The target was the bacterial ribosomal silencing factor RsfS: MCTALRASSDKKALDIVVLDLREVATFTDYFMITSGTNQRQVQAIADEVVEQLKKEGTRAARVEGYKTAEWILVDYGDFVVHVFEEKARRFYDLERLWRDAARVPLPTDLADESESSLRRRQS

The starting design was an 86-residue helical minibinder: PGPARRRAIRRRLEVLLDEALAIAAQLQPFFEQDPDAALMFTRMFLRSLGRKSGLDPDEAEPTVDEIFEDEERILRLLEEKRRAAQ

Predicted complex (target, then binder):
Amino acid sequence: MCTALRASSDKKALDIVVLDLREVATFTDYFMITSGTNQRQVQAIADEVVEQLKKEGTRAARVEGYKTAEWILVDYGDFVVHVFEEKARRFYDLERLWRDAARVPLPTDLADESESSLRRRQS
Amino acid sequence: PGPARRRAIRRRLEVLLDEALAIAAQLQPFFEQDPDAALMFTRMFLRSLGRKSGLDPDEAEPTVDEIFEDEERILRLLEEKRRAAQ
């Protein structure tokens, strides 16, 4: 899941939230919820998440909603990534629906060492 | 997998579909306002329930896709679950 968070941040995803569902639901362990400002950014965030997790050997079971990109769902089984267009996020309001789920603090480390260094060397 | 195993997977998923529909029916905003969202969540719930029940996700995925090809059926079953919960 840390890889999904970093991939989203690299594509300037907005308002990244992680919900711990383990004590309130049976169908998955975590939701990661974030936003893009338009259809292209929503797709770009989802693409980067999928690509970076694939490099670690983690394959999505399903990607849904990609074409319209109002709400893209990437199902990894143990966690689900939701990428919304901003208006759709407010409309569906998954955070309110799952308000009893604990919020997981976001990690702030490691992205600078791996990503910034690689970009400078590759350019 | 062979035909008998695919039929067994289908039978297990059809039992789990009833539970997936019950969960989806409690998500009123998705049920009433956007049938595509209702289908998306119901499909996700079915996959998750299948995995937690011991089905191999890769083996089950084609059957999940087949079940959700009949979207009108799924939406009708979801409406029945919603009405039963009132």

The site on RsfS combined a hydrophobic patch of strand residues (Phe31, Trp71, Leu73 and Val80) with Phe27 from a loop and Tyr92, Leu94 and Leu97 from helical segments. The binder laid its third helix across this surface, presenting Met40, Phe41, Met44 and Phe45. Alongside, binder Arg43 and Arg47 paired with the target's acidic patch at Glu64 and Asp75, while acidic residues on binder helix 4 met target Arg59 and Arg62. All structures and outcomes here were computed, and none was confirmed by experiment.

The first mutant, Glu61Val, was predicted to bind the target far more strongly than the starting design. On helix 4, the glutamate had formed a salt bridge with target Arg62, and valine packed against that arginine instead. Binder Arg43 and Arg47 no longer sat close to its positive charge, and binder Phe41 gained contact with target Trp98. Better packing and less repulsion probably outweighed the lost ion pair. This mutant became the current lead.

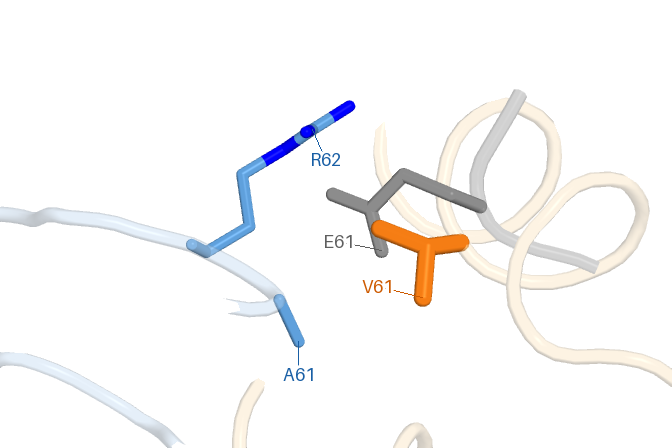
Glu61Val beside target Ala61 and Arg62, with the old side chain in gray, the new one in orange and target residues in blue. Dashes in these pictures mark polar contacts in a single prediction; the text counts only contacts that most of the models share.

With Leu27Met, binding was expected to be far poorer than with the current lead. From a binder loop, leucine had rested against target Leu97 and Trp98. Methionine kept only Leu97, and binder Phe31 lost its own contact with that residue. The branched leucine may have filled this corner better than a flexible, unbranched chain could.

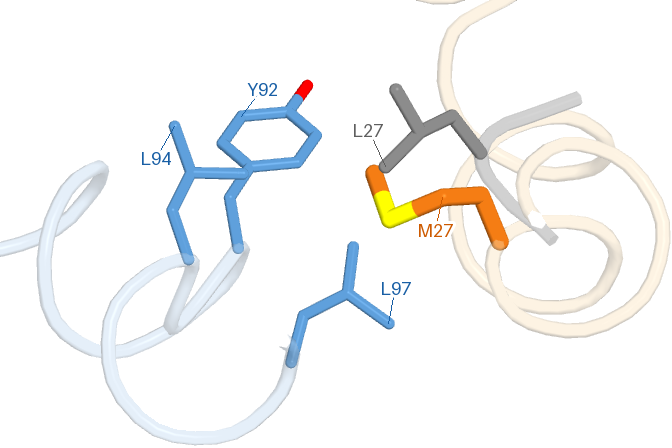
Leu27Met near target Tyr92, Leu94 and Leu97, with the old binder laid onto the new pose.

The Asp65Tyr mutant was modelled as a far worse binder than the current lead. On helix 4, a salt bridge to target Arg62 gave way to simple packing against it, and contacts with target Gly77, Leu97 and Trp98 were lost elsewhere. With binder Glu61 already gone, Asp65 may have been needed to balance the arginine's charge.

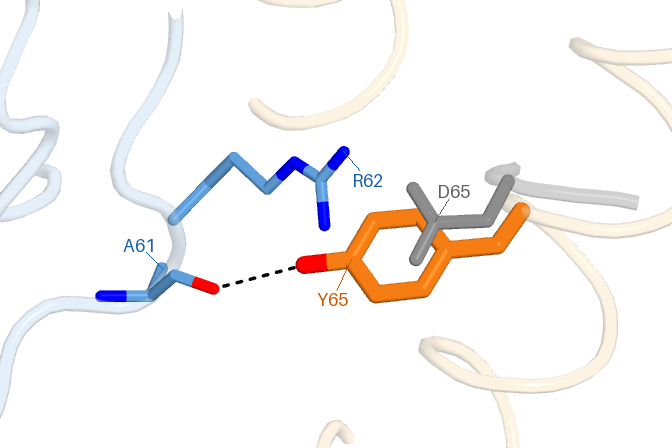
Asp65Tyr beside target Ala61 and Arg62.

After Met40Ile, the predicted affinity was far lower. The methionine on helix 3 had lain against target Glu64, Trp71 and Leu73, but the mutant could not be placed reliably, so its contacts were unknown. Isoleucine is shorter and branches next to the backbone, which plausibly kept it from reaching into the same space.

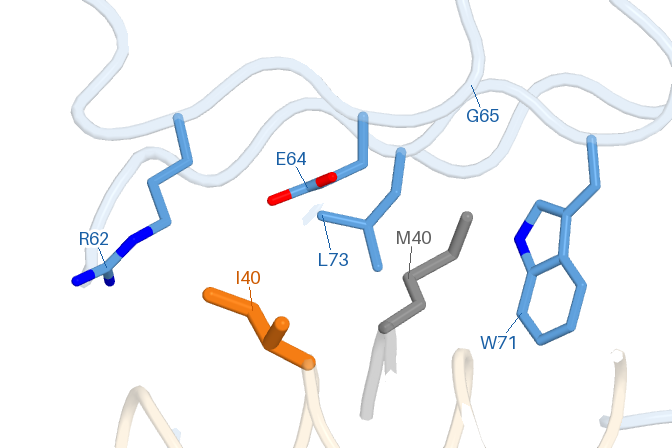
Met40Ile among target Glu64, Trp71 and Leu73.

According to the prediction, Arg43Glu made the binder far worse at holding the target. The arginine on helix 3 had formed a salt bridge with target Glu64, and no trustworthy arrangement of the complex emerged after the substitution. Reversing the charge presumably turned an attraction into a repulsion.

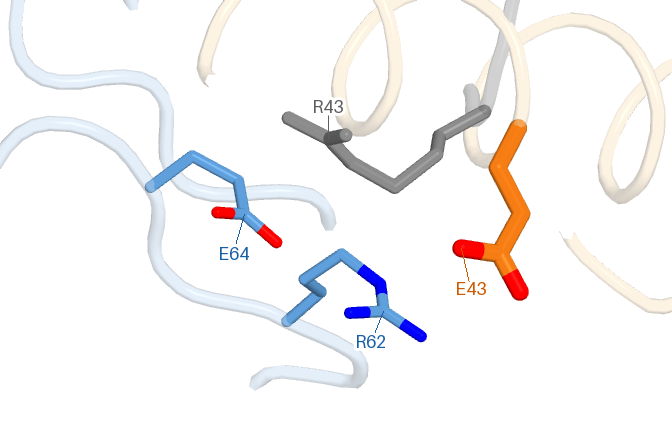
Arg43Glu beside target Arg62 and Glu64.

When Met40Leu/Arg47His was modelled, the complex was greatly destabilized, and its geometry became uncertain. Besides altering the methionine that met target Trp71 and Leu73, this mutant removed a helix 3 arginine that had bridged target Glu64 and Asp75. Histidine is shorter and mostly neutral, making it an unlikely stand-in, but the damage could not be assigned to either substitution alone.

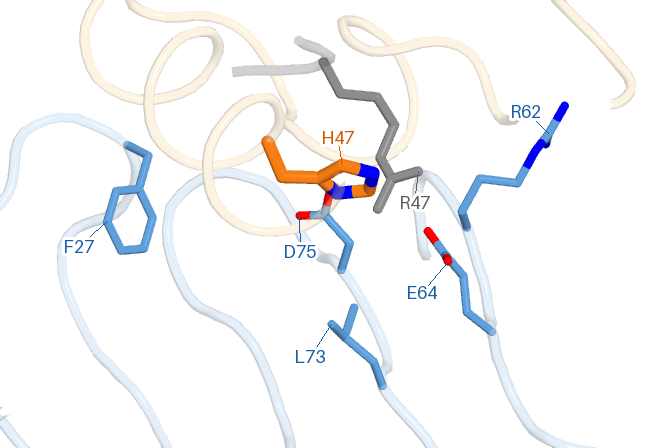
Arg47His near target Arg62, Glu64 and Asp75, with the mutant laid onto the earlier design's pose.

All told, the Phe31Ile/Ser48Lys mutant was predicted to bind far more weakly. Binder Phe31, on helix 2, had touched target Tyr92 and Leu97, while Ser48, on helix 3, had hydrogen-bonded to the backbone of target Phe27. The mutant had no dependable binding mode. A long lysine may have crowded the target loop, though losing the aromatic ring could also have mattered.

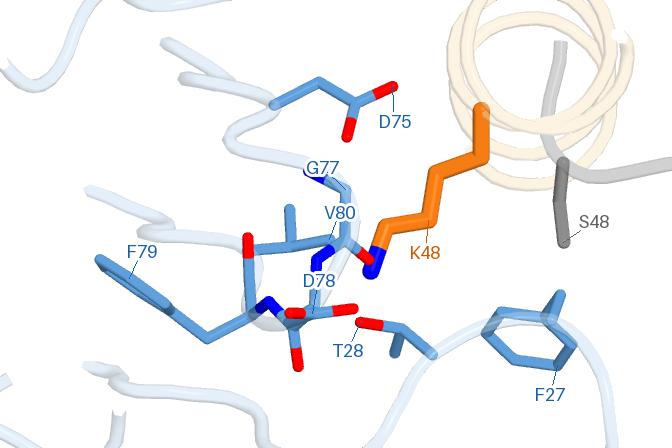
Ser48Lys near target Phe27, Asp75 and Val80, with the mutant laid onto the earlier design's pose.

With Ser48Gly, binding was expected to be far better. Glycine gave up the serine's hydrogen bond and only grazed target Phe27. Around it, however, binder Ile23 reached target Phe27, binder Phe30 reached target Phe91, and binder Met44 regained target Phe31, while contacts with target Leu97 and Thr26 were lost. Removing the side chain probably let helix 3 settle more snugly onto the hydrophobic patch. This became the current lead, carrying Val61 and Gly48.

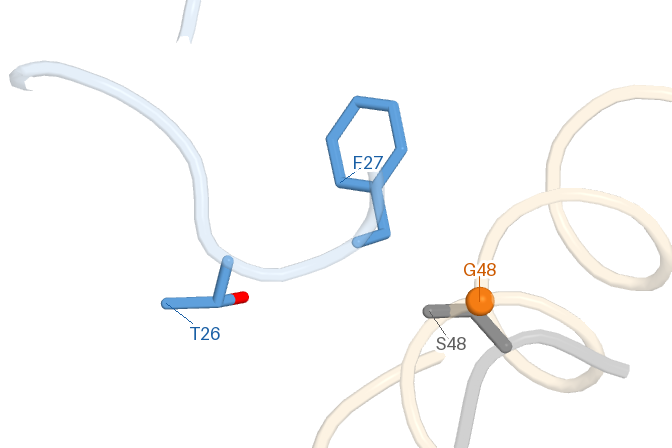
Ser48Gly beside target Thr26 and Phe27.

The Arg51Lys mutant was computed to be a worse binder than the current lead. On helix 3, lysine preserved the salt bridge to target Asp78 and still touched target Gly77, but lost the hydrogen bond to that glycine's backbone. New packing elsewhere, on target Phe27 and Leu97, did not compensate. Charge alone seemed insufficient here, since arginine's broad guanidinium group could engage the acid and the backbone together.

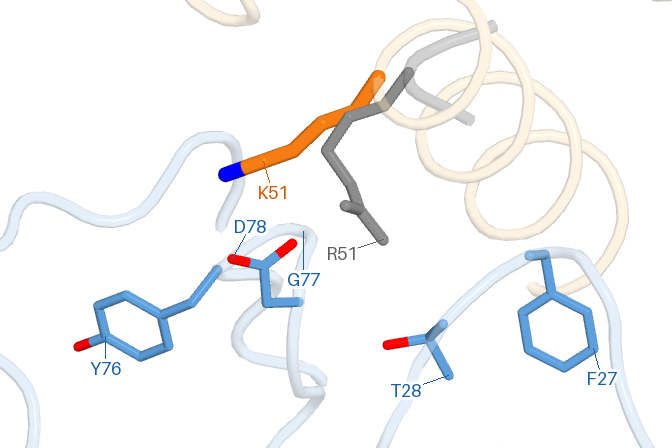
Arg51Lys beside target Gly77 and Asp78.

After Val61Ala, the computed affinity was far lower. Valine had leaned on target Arg62, whereas alanine made no lasting contact with the target, and binder Arg47 again lay close to that like charge. Taken with the glutamate result, this suggested that valine contributed useful nonpolar bulk beyond simply replacing an acid.

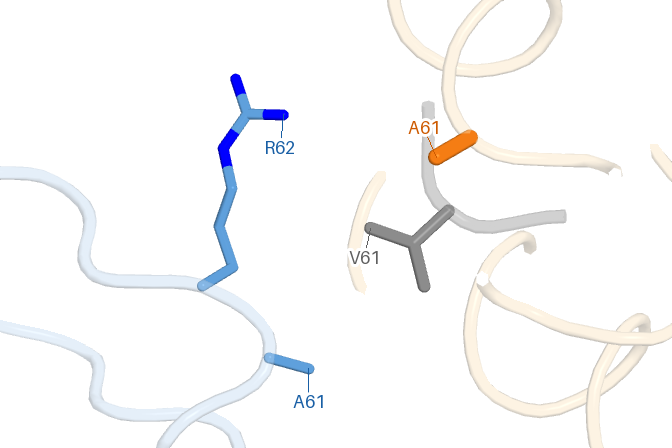
Binder Val61Ala beside target Ala61 and Arg62.

In the prediction, Phe45Ile/Leu49Met left the binder about as good at holding the target as before. On helix 3, Ile45 kept target Phe27 but lost Trp98, and Met49 only brushed target Thr26 and Phe27, where leucine had packed against Thr26. Small shifts elsewhere, including binder Lys52 meeting target Phe27, may have offset these losses. The pair was not carried forward.

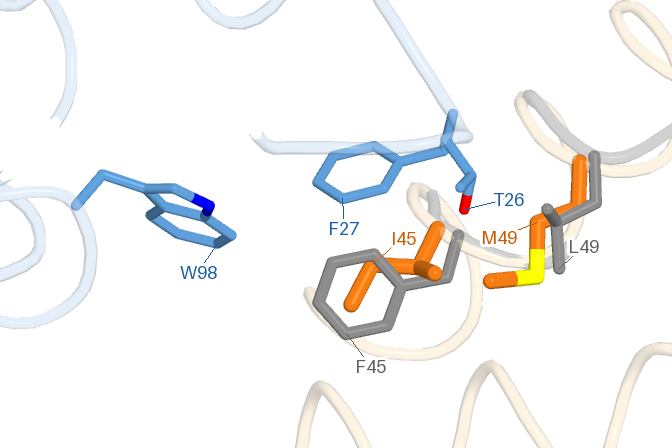
Phe45Ile/Leu49Met near target Thr26, Phe27 and Trp98.

When Met40Phe was modelled, the complex was severely destabilized. The binder no longer adopted a well-defined position, so nothing could be said about the ring's contacts. As with isoleucine, hydrophobicity was apparently not enough: the space among target Glu64, Trp71 and Leu73 seemed to suit methionine's slender, flexible chain.

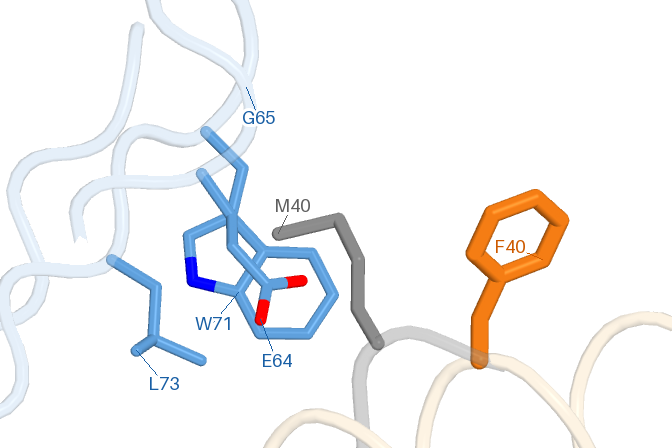
Met40Phe near target Glu64, Trp71 and Leu73, with the mutant laid onto the earlier design's pose.

Overall, the Arg47Trp/Val61Tyr mutant was predicted to bind far more weakly. Tryptophan still lay against target Asp75 but could not reproduce the salt bridges to it and to Glu64. Tyrosine contacted target Ala61 instead of Arg62. Either leaving the acids without their arginine partner or losing the valine's fit could have explained the drop.

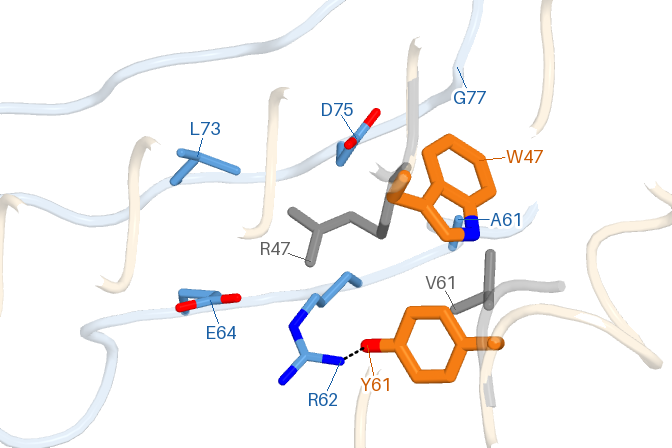
Arg47Trp/Val61Tyr among target Ala61, Arg62, Glu64 and Asp75.

With Phe45Glu, binding was expected to be comparable to that of the current lead. Glutamate, like isoleucine before it, kept contact with target Phe27 and lost Trp98. Elsewhere, binder Glu19 gained a hydrogen bond to target Thr26, and helix 2 picked up packing on target Trp71 and Leu97. The ring at position 45 therefore looked dispensable, although with no gain from replacing it, the lead kept Phe45.

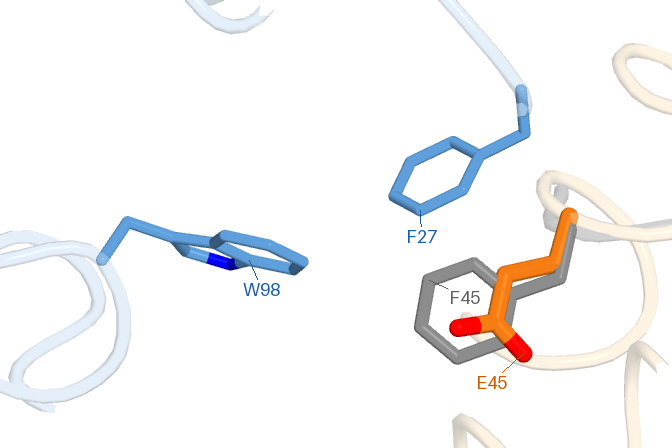
Phe45Glu beside target Phe27 and Trp98.

The Gly48Trp mutant was modelled as a far worse binder than the current lead. Glycine had only skimmed target Phe27, and with tryptophan there the binder could not be positioned with any certainty. This fitted the idea that helix 3 passed too close to the target loop to accommodate bulk.

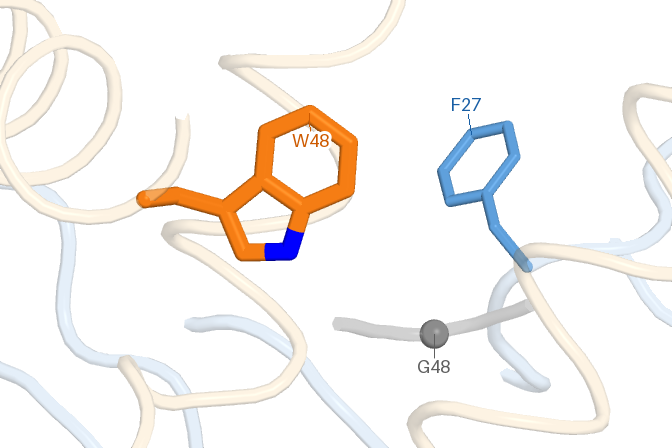
Gly48Trp beside target Phe27, with the mutant laid onto the earlier design's pose.

After Leu27Val/Arg51Tyr, the predicted affinity was far lower, and the modelled complex was too uncertain to interpret. Binder Leu27 had touched target Trp98, and binder Arg51 had held target Gly77 and Asp78. Valine has less reach and tyrosine lacks the charge. Both positions had been sensitive to single substitutions, so either could have been responsible.

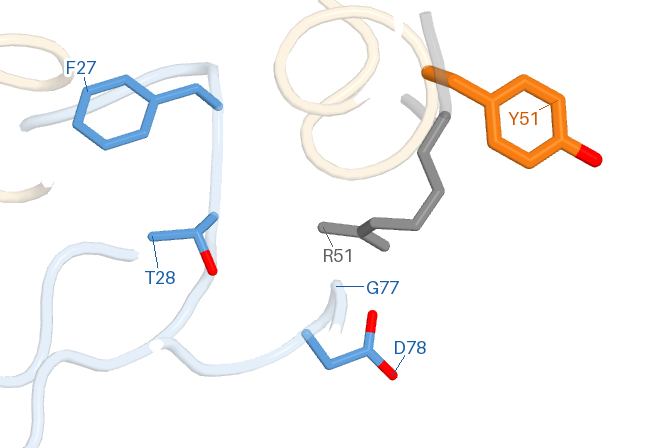
Arg51Tyr near target Gly77 and Asp78, with the mutant laid onto the earlier design's pose.

According to the prediction, Ile9Leu made the binder no appreciably better or worse at holding the target. Neither side chain at this helix 1 position made steady contact with RsfS, which probably explained the indifference. The salt bridge from binder Arg51 to target Asp78 dropped out without evident cost, and the current lead was retained.

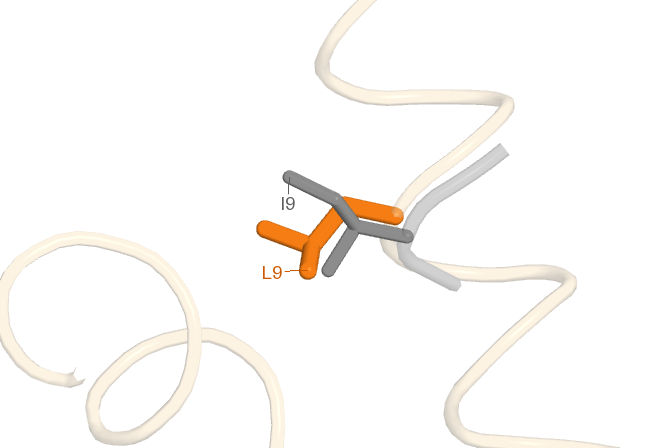
Ile9Leu, with no target residue close enough to be drawn.

When Gln28Ser/Phe41Met was modelled, the complex was stabilized. Binder position 28, in a loop, only grazed target Leu97 before and after. On helix 3, Met41 kept the phenylalanine's contacts with target Trp71 and Trp98 but lost Leu94, while binder Phe31 gained target Trp71. A pliable methionine may have fitted the tryptophans better, but neither substitution was tested alone. Both were carried into the current lead.

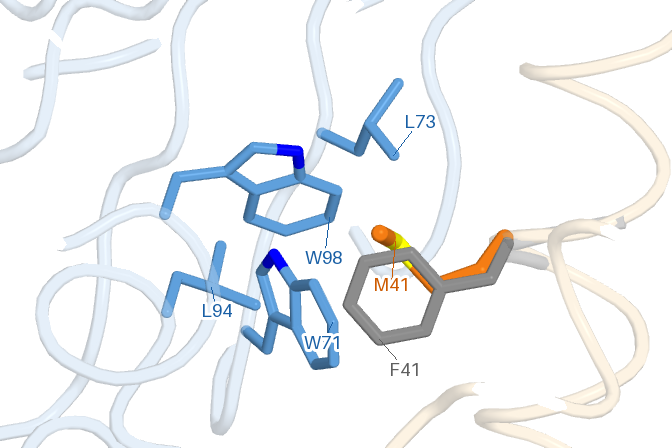
Phe41Met among target Trp71, Leu73, Leu94 and Trp98.

All told, the Asp34Leu/Leu49Ser mutant was predicted to bind far more weakly. Asp34, in a binder loop, had hydrogen-bonded to target Tyr92, and binder Leu49 had rested on target Thr26. The mutant gave no reliable placement. Leucine's side chain cannot make that hydrogen bond and serine offers little packing surface, but their effects could not be separated.

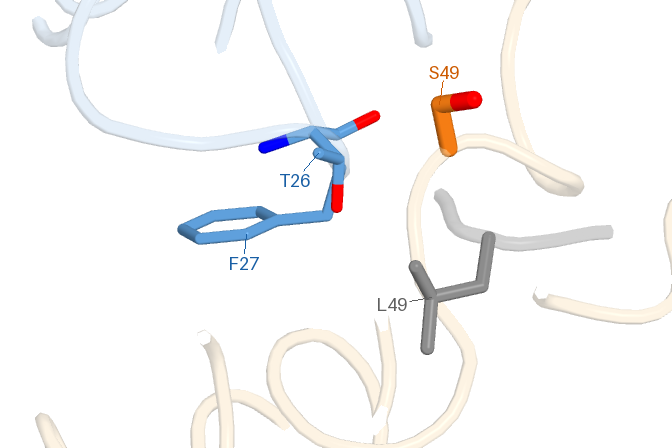
Leu49Ser beside target Thr26 and Phe27.

The best design overall carried Gln28Ser/Phe41Met/Ser48Gly/Glu61Val. It had a confidently modelled interface and was predicted to bind far better than the starting design.

Its sequence was: PGPARRRAIRRRLEVLLDEALAIAAQLSPFFEQDPDAALMMTRMFLRGLGRKSGLDPDEAVPTVDEIFEDEERILRLLEEKRRAAQ

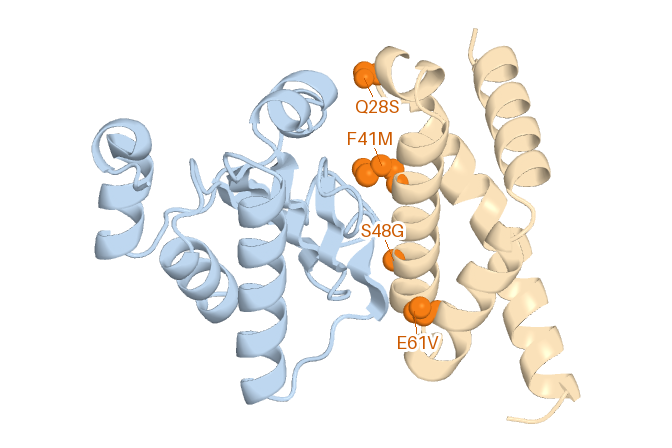
The final complex, with the target in pale blue, the binder in pale orange and the side chains that differ from the start as orange spheres.

Against RsfS, the predictions favored a helix lying close to the hydrophobic patch, with side chains matched to the available space. That meant methionine at binder position 40 against target Trp71 and Leu73, and glycine at 48 opposite target Phe27. Binder Met44 sat centrally but was never varied, and Met41 was favored only as tested, together with Ser28. Leucine was preferred to methionine at binder position 27, whereas position 45 tolerated quite different side chains.

Around that core, the predictions favored complementary charge: binder Arg43 facing target Glu64, binder Arg51 facing target Gly77 and Asp78, and binder Asp65 facing target Arg62, with a valine at 61 packed against the same arginine. Binder Arg47, Phe31 and Asp34 also looked worth keeping, though they were changed only in double mutants. The things to avoid were bulk at binder position 48, a branched or aromatic residue at 40, an acid at 43, shrinking 61 to alanine, and giving up the polar contacts at 51 or 65.